The starting design is a 63-residue minibinder for which the model finds no reliable placement on its target, the tail terminator from Paenibacillus.

Target sequence: MSTSILLQTLKSFVEQSVRDTGAGDRPVRVHVGWLPGAEKFPPAKPDEPAQLLPEGLFPFVLLRALEGEDGNEEGSVKVRLHFGTSSTDPFGYADVLNLIEKVRQAVLKKEIIGGMFELQRPLKWKLANTQAYPQWTGEMVTEWTVPSPVRENLVYD

Starting binder sequence: DYEDQELSAEIVEKAEEPNENGQIEVKVRFKSKDGKSEIILPIKVPVELLPELERRVEADRNR

All structures and outcomes here are computed, so experiments might show something different. Each mutant carries swaps in the binder and is compared with the current lead, the best design so far.

What does the loop swap N21Q do?

Result: The ranking is about the same, and the start remains the current lead. The amide side chain grows by one carbon, but the binder's position stays uncertain.

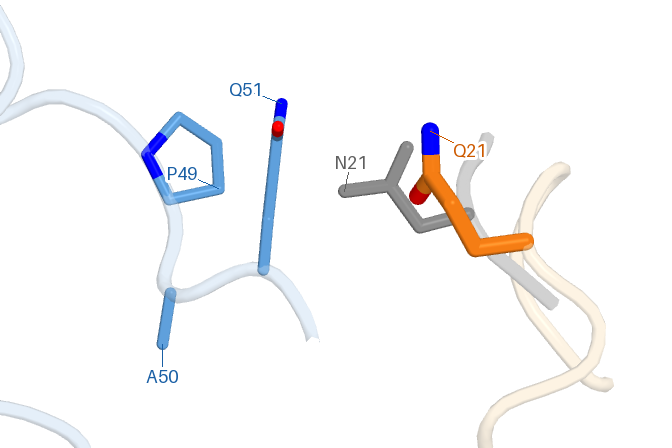
N21Q, with the old side chain gray, the new one orange, and target P49, A50 and Q51 blue. These views use one predicted model apiece and draw its polar contacts as dashes; the text counts only contacts that most of the models share.

What about reversing a loop charge with E3R?

Result: The mutant ranks far better and becomes the current lead. The binder now has a defined placement, with R3 forming salt bridges to target D89 and D95 and resting against target A94. This acidic patch probably repels glutamate and welcomes arginine.

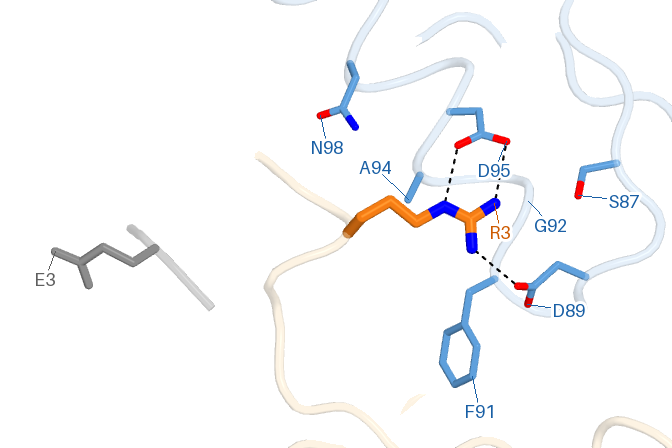
E3R near target D89, A94 and D95, with the old binder laid onto the new pose.

How does R3K compare?

Result: Predicted affinity decreases sharply, so R3 stays. Lysine keeps the bridge to target D95 but loses D89 and A94. Its single amino group seems unable to span both acids as arginine's broad tip does.

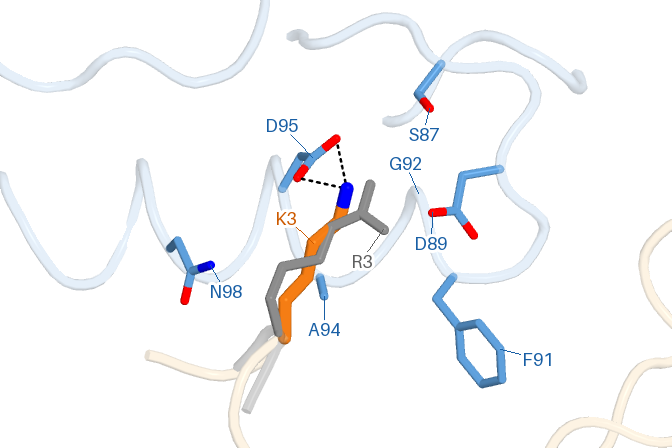
R3K with target D89, A94 and D95.

What happens with V45L+L49F+R56F, in the third strand and the helix?

Result: By the model, this mutant is far less likely to bind, and it is dropped. In the current lead, V45 and L49 touch target Y133, while R56 hydrogen-bonds to target T88. With the swaps, no dependable placement remains. Crowding or the lost bond could be responsible, but no single swap can be blamed.

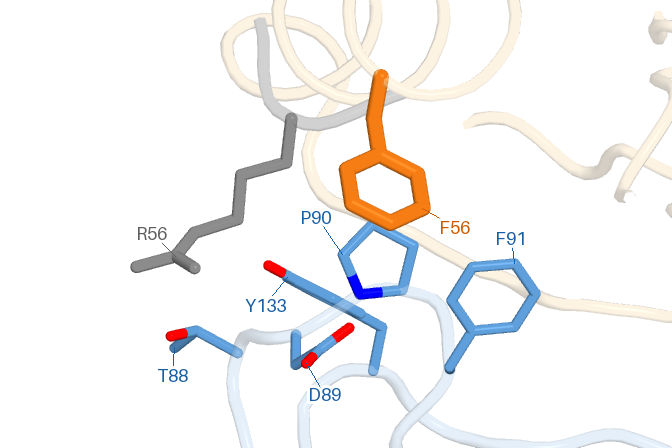
R56F with target T88, D89 and P90.

How does L7E+P46I+R56H fare, spanning a loop, the third strand and the helix?

Result: It ranks worse and is set aside. E7 adds a hydrogen bond to target Y93, I46 meets target L52 more fully, and H56 keeps arginine's partners, target T88 and P90. Binder I43 and L49 lose target Q131 and P134, respectively, but these mixed changes do not clearly explain the decline.

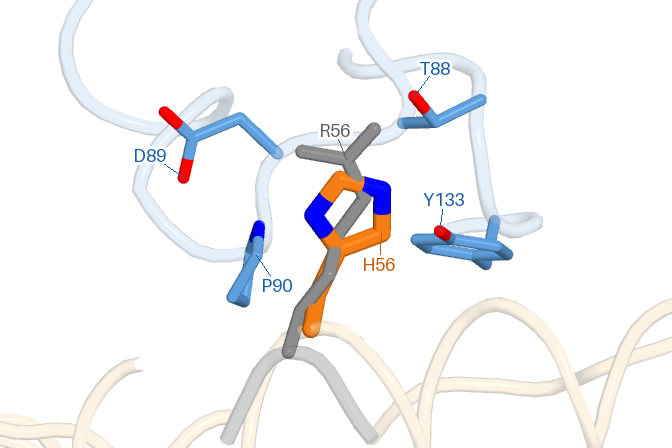
R56H with target T88 and P90.

What does L53F do in the helix?

Result: Predicted affinity increases, and the swap is kept. Like leucine, phenylalanine lies against target P90 and Y133, and its flat ring may fit those two rings more closely. Elsewhere, contacts shift, with binder E20 and N21 reaching target P49 and A50.

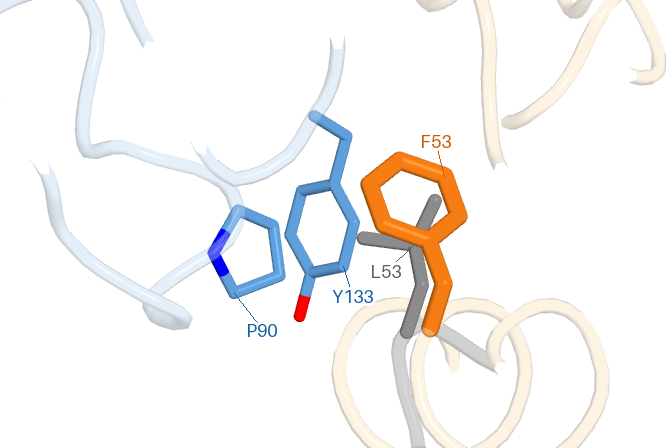
L53F with target P90 and Y133.

And F30L, in the second strand?

Result: This mutant ranks far worse, so F30 stays. Phenylalanine touches target P90, F91 and Y93, whereas leucine reaches only Y93. Binder R56 also loses its hydrogen bonds to target T88. The larger ring probably helps seat this whole stretch of the target.

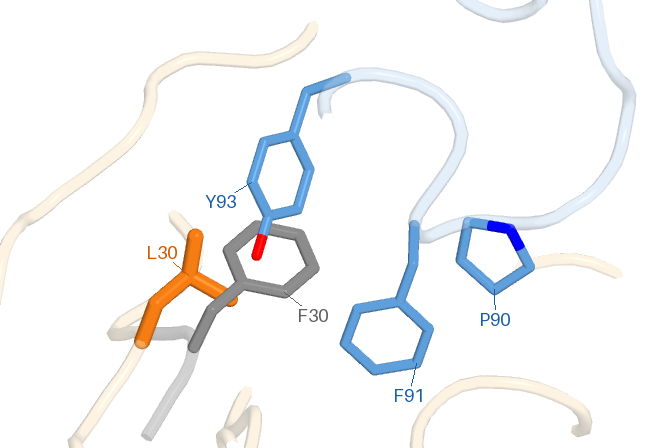
F30L with target P90, F91 and Y93.

What comes of Q23V+K44F+R56Y, across two strands and the helix?

Result: Predicted affinity decreases greatly, and none of the swaps is kept. V23 cannot make glutamine's side-chain hydrogen bond to the backbone of target A50, and Y56 loses target T88. F44 keeps the backbone pairing with target Q131 and Y133 and adds contact with P49 and T130. The lost polar bonds may outweigh that gain, though the effects are not separated.

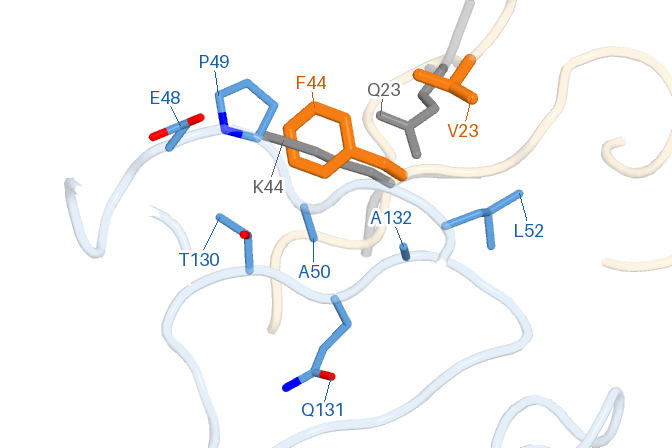
K44F and Q23V with target P49, A50, T130 and Q131.

What does Q23I do alone?

Result: The model rates binding far less likely, so Q23 remains. Isoleucine offers no hydrogen bond to target A50, and nearby binder E20 and N21 let go of the same target loop. Glutamine's amide appears to tether this edge of the interface.

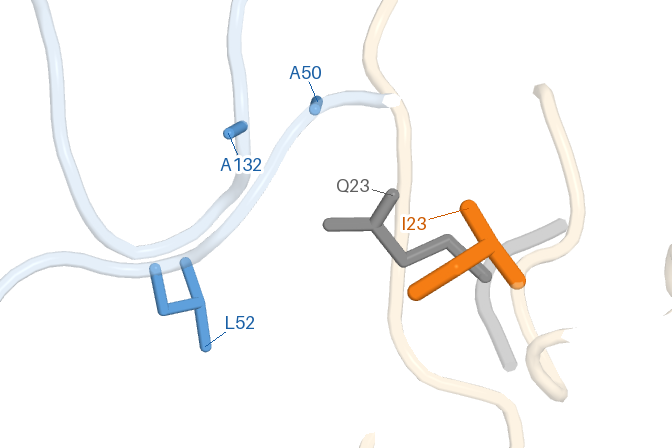
Q23I with target A50 and L52.

How does F53I affect the design?

Result: It ranks far worse and is discarded. Isoleucine keeps target Y133 but loses P90. Since leucine and phenylalanine both reach P90 from this helix position, shape and reach seem to matter beyond hydrophobicity.

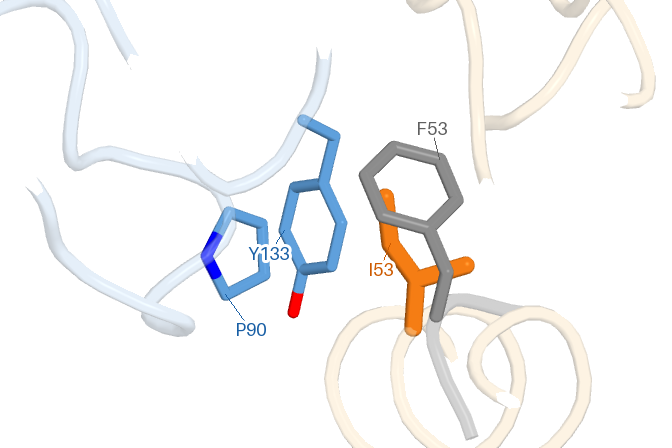
F53I with target P90 and Y133.

What follows from F30V?

Result: Predicted affinity decreases steeply, leaving the current lead in place. Valine, like leucine, holds target Y93 while giving up P90 and F91. Both aliphatic replacements appear too small to cover the patch.

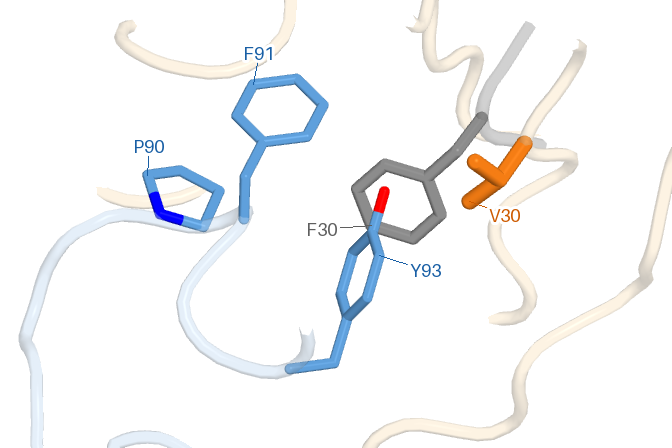
F30V with target P90, F91 and Y93.

What about I43V, in the third strand?

Result: The mutant ranks worse, and I43 stays. Valine still touches target Y133 and W136 and even adds Q131, so the contacts do not explain the outcome. With one carbon fewer, it may fill the space less snugly.

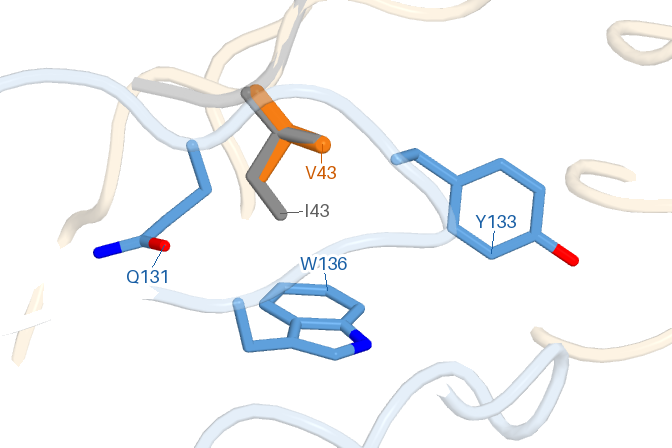
I43V with target Q131, Y133 and W136.

How does the helix swap D60Y fare?

Result: By the model, it is more likely to bind, and it becomes the current lead. Aspartate places a negative charge close to target D89. Tyrosine hydrogen-bonds to that residue instead and lies against both it and target F91, plausibly turning repulsion into attraction.

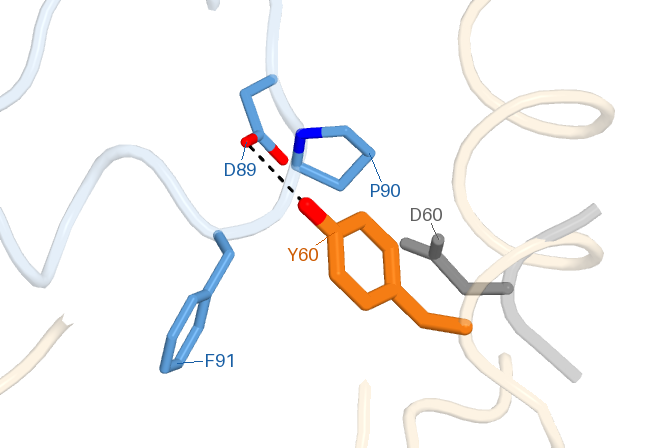
D60Y with target D89, P90 and F91.

What does R3N do to this design?

Result: It ranks far worse and is not kept. Short, neutral asparagine loses the salt bridges to target D89 and D95 and only grazes F91. Binder D1 and Y2 also lose hydrogen bonds to target N98, suggesting that the binder's N-terminus loosens without finding another hold.

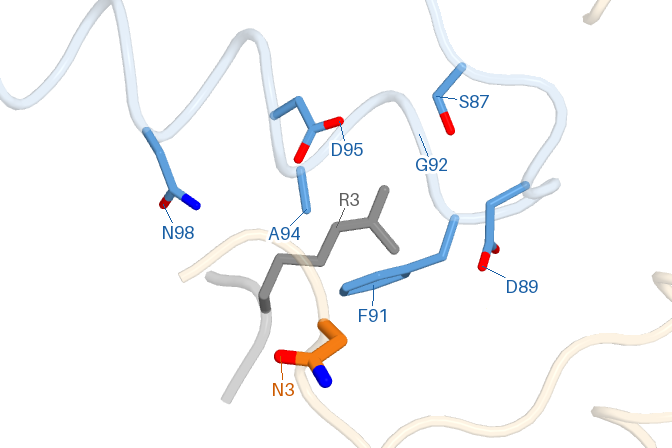
R3N with target D89, F91, D95 and N98.

And K44R, in the third strand?

Result: Predicted affinity is essentially unchanged, so K44 stays. Arginine trades a hydrogen bond to the backbone of target P49 for contact with target T130. The pairing with target Q131 and Y133 persists, as it uses only backbone atoms.

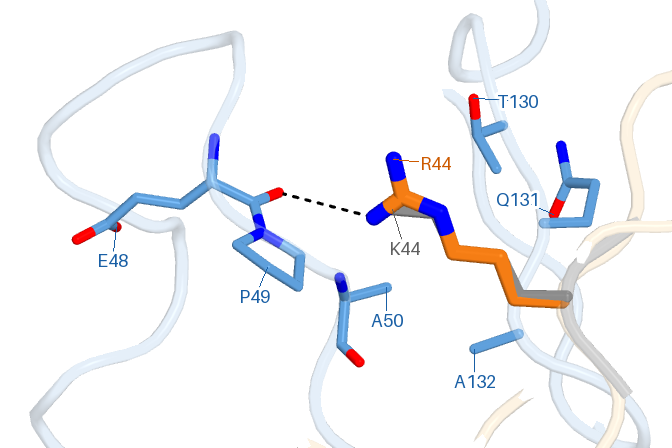
K44R with target P49, T130 and Q131.

What happens with R3P+L7G+K44A?

Result: The mutant ranks better, and all three swaps are carried forward. P3 gives up the salt bridges but hydrogen-bonds through its backbone to target Y93. G7 only brushes target F91, which leucine touched more fully, and A44 preserves the backbone pairing. Binder Y2 leaves target A94 and N98 and settles against Y93, W125 and L127. This hydrophobic hold may compensate for losing arginine, though no single swap can take the credit.

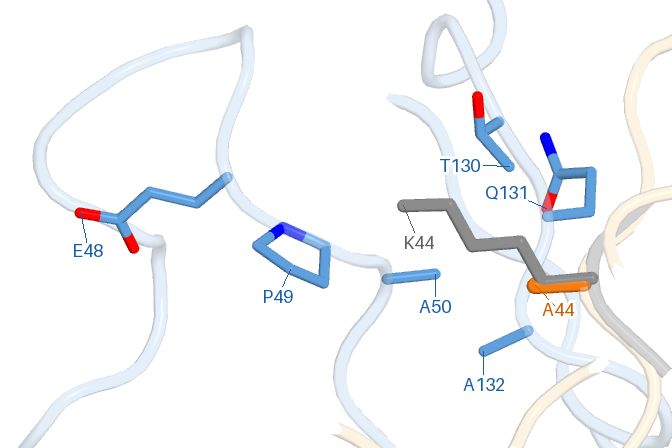
K44A with target P49, T130 and Q131.

How does the loop swap E20V compare?

Result: It ranks about level with the current lead and is not adopted. Both side chains touch target P49, a contact that apparently needs no charge.

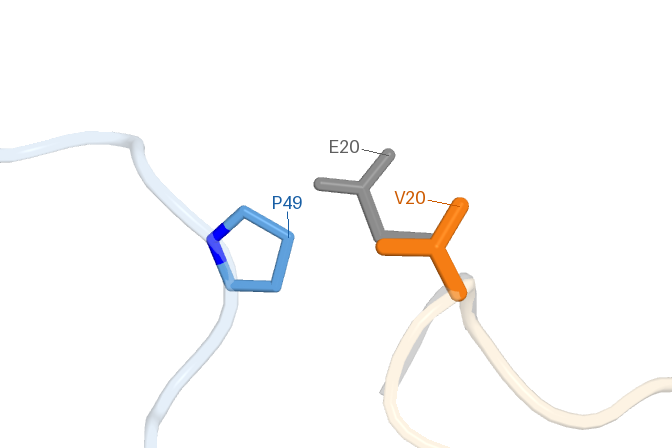
E20V with target P49.

What comes of Q5H+E20K+Q23H, in two loops and the second strand?

Result: Predicted affinity decreases, so the current lead stands. H5 adds a hydrogen bond to target D95, and K20 still meets target P49. However, H23 loses the bond to target A50, and binder Y2 leaves target Y93, L97 and W125. Either loss could contribute.

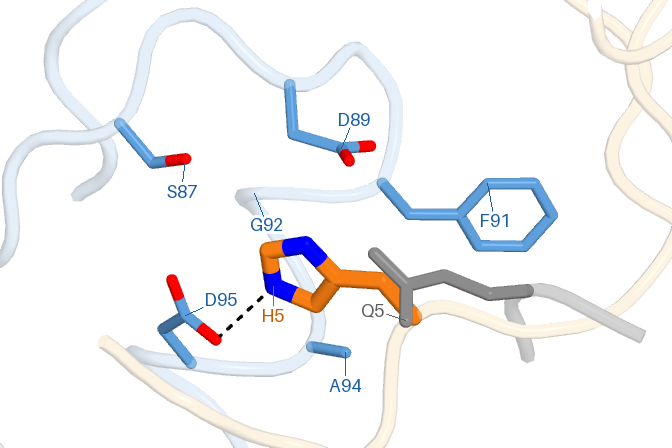
Q5H with target D89, F91 and D95.

The best design overall is the start with E3P+L7G+K44A+L53F+D60Y. It ranks far better than the start, and its interface is predicted with confidence.

Final binder sequence: DYPDQEGSAEIVEKAEEPNENGQIEVKVRFKSKDGKSEIILPIAVPVELLPEFERRVEAYRNR

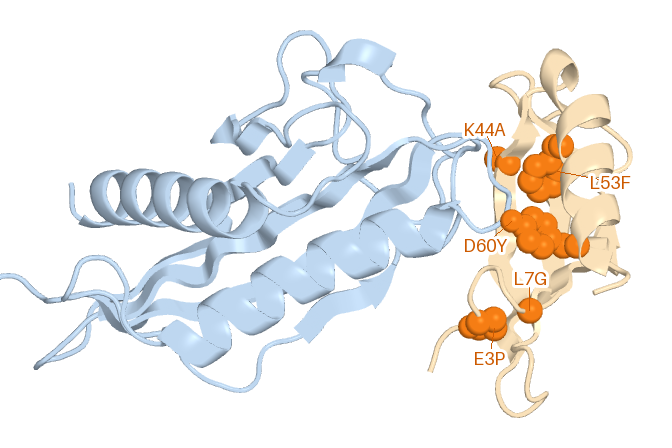
The final complex, with the target pale blue, the binder pale orange, and side chains that differ from the start as orange spheres.

What does this target want from a binder?

The predictions favor aromatic side chains around target P90, F91, Y93 and Y133. Binder F30 and F53 outrank every aliphatic alternative tried, and Y60 outranks an acid beside target D89. They also favor a strand, binder residues 42 to 45, that pairs its backbone with target Q131 and Y133. Within it, isoleucine suits position 43 better than valine, while the side chain at 44 appears adaptable.

At the edges, the model prefers glutamine at binder position 23, bonding to the backbone of target A50, and an anchored N-terminus. That anchor can be R3 bridging target D89 and D95 or, in the best design, P3 with Y2 nestled against target Y93, L97, W125 and L127. Binder R56, beside target T88 and P90, seems worth keeping, though it is only ever replaced alongside other swaps.

The predictions argue against acids near target D89, smaller side chains at binder positions 30, 43 and 53, a hydrophobic residue at 23, and giving up the N-terminal salt bridges with nothing to take their place.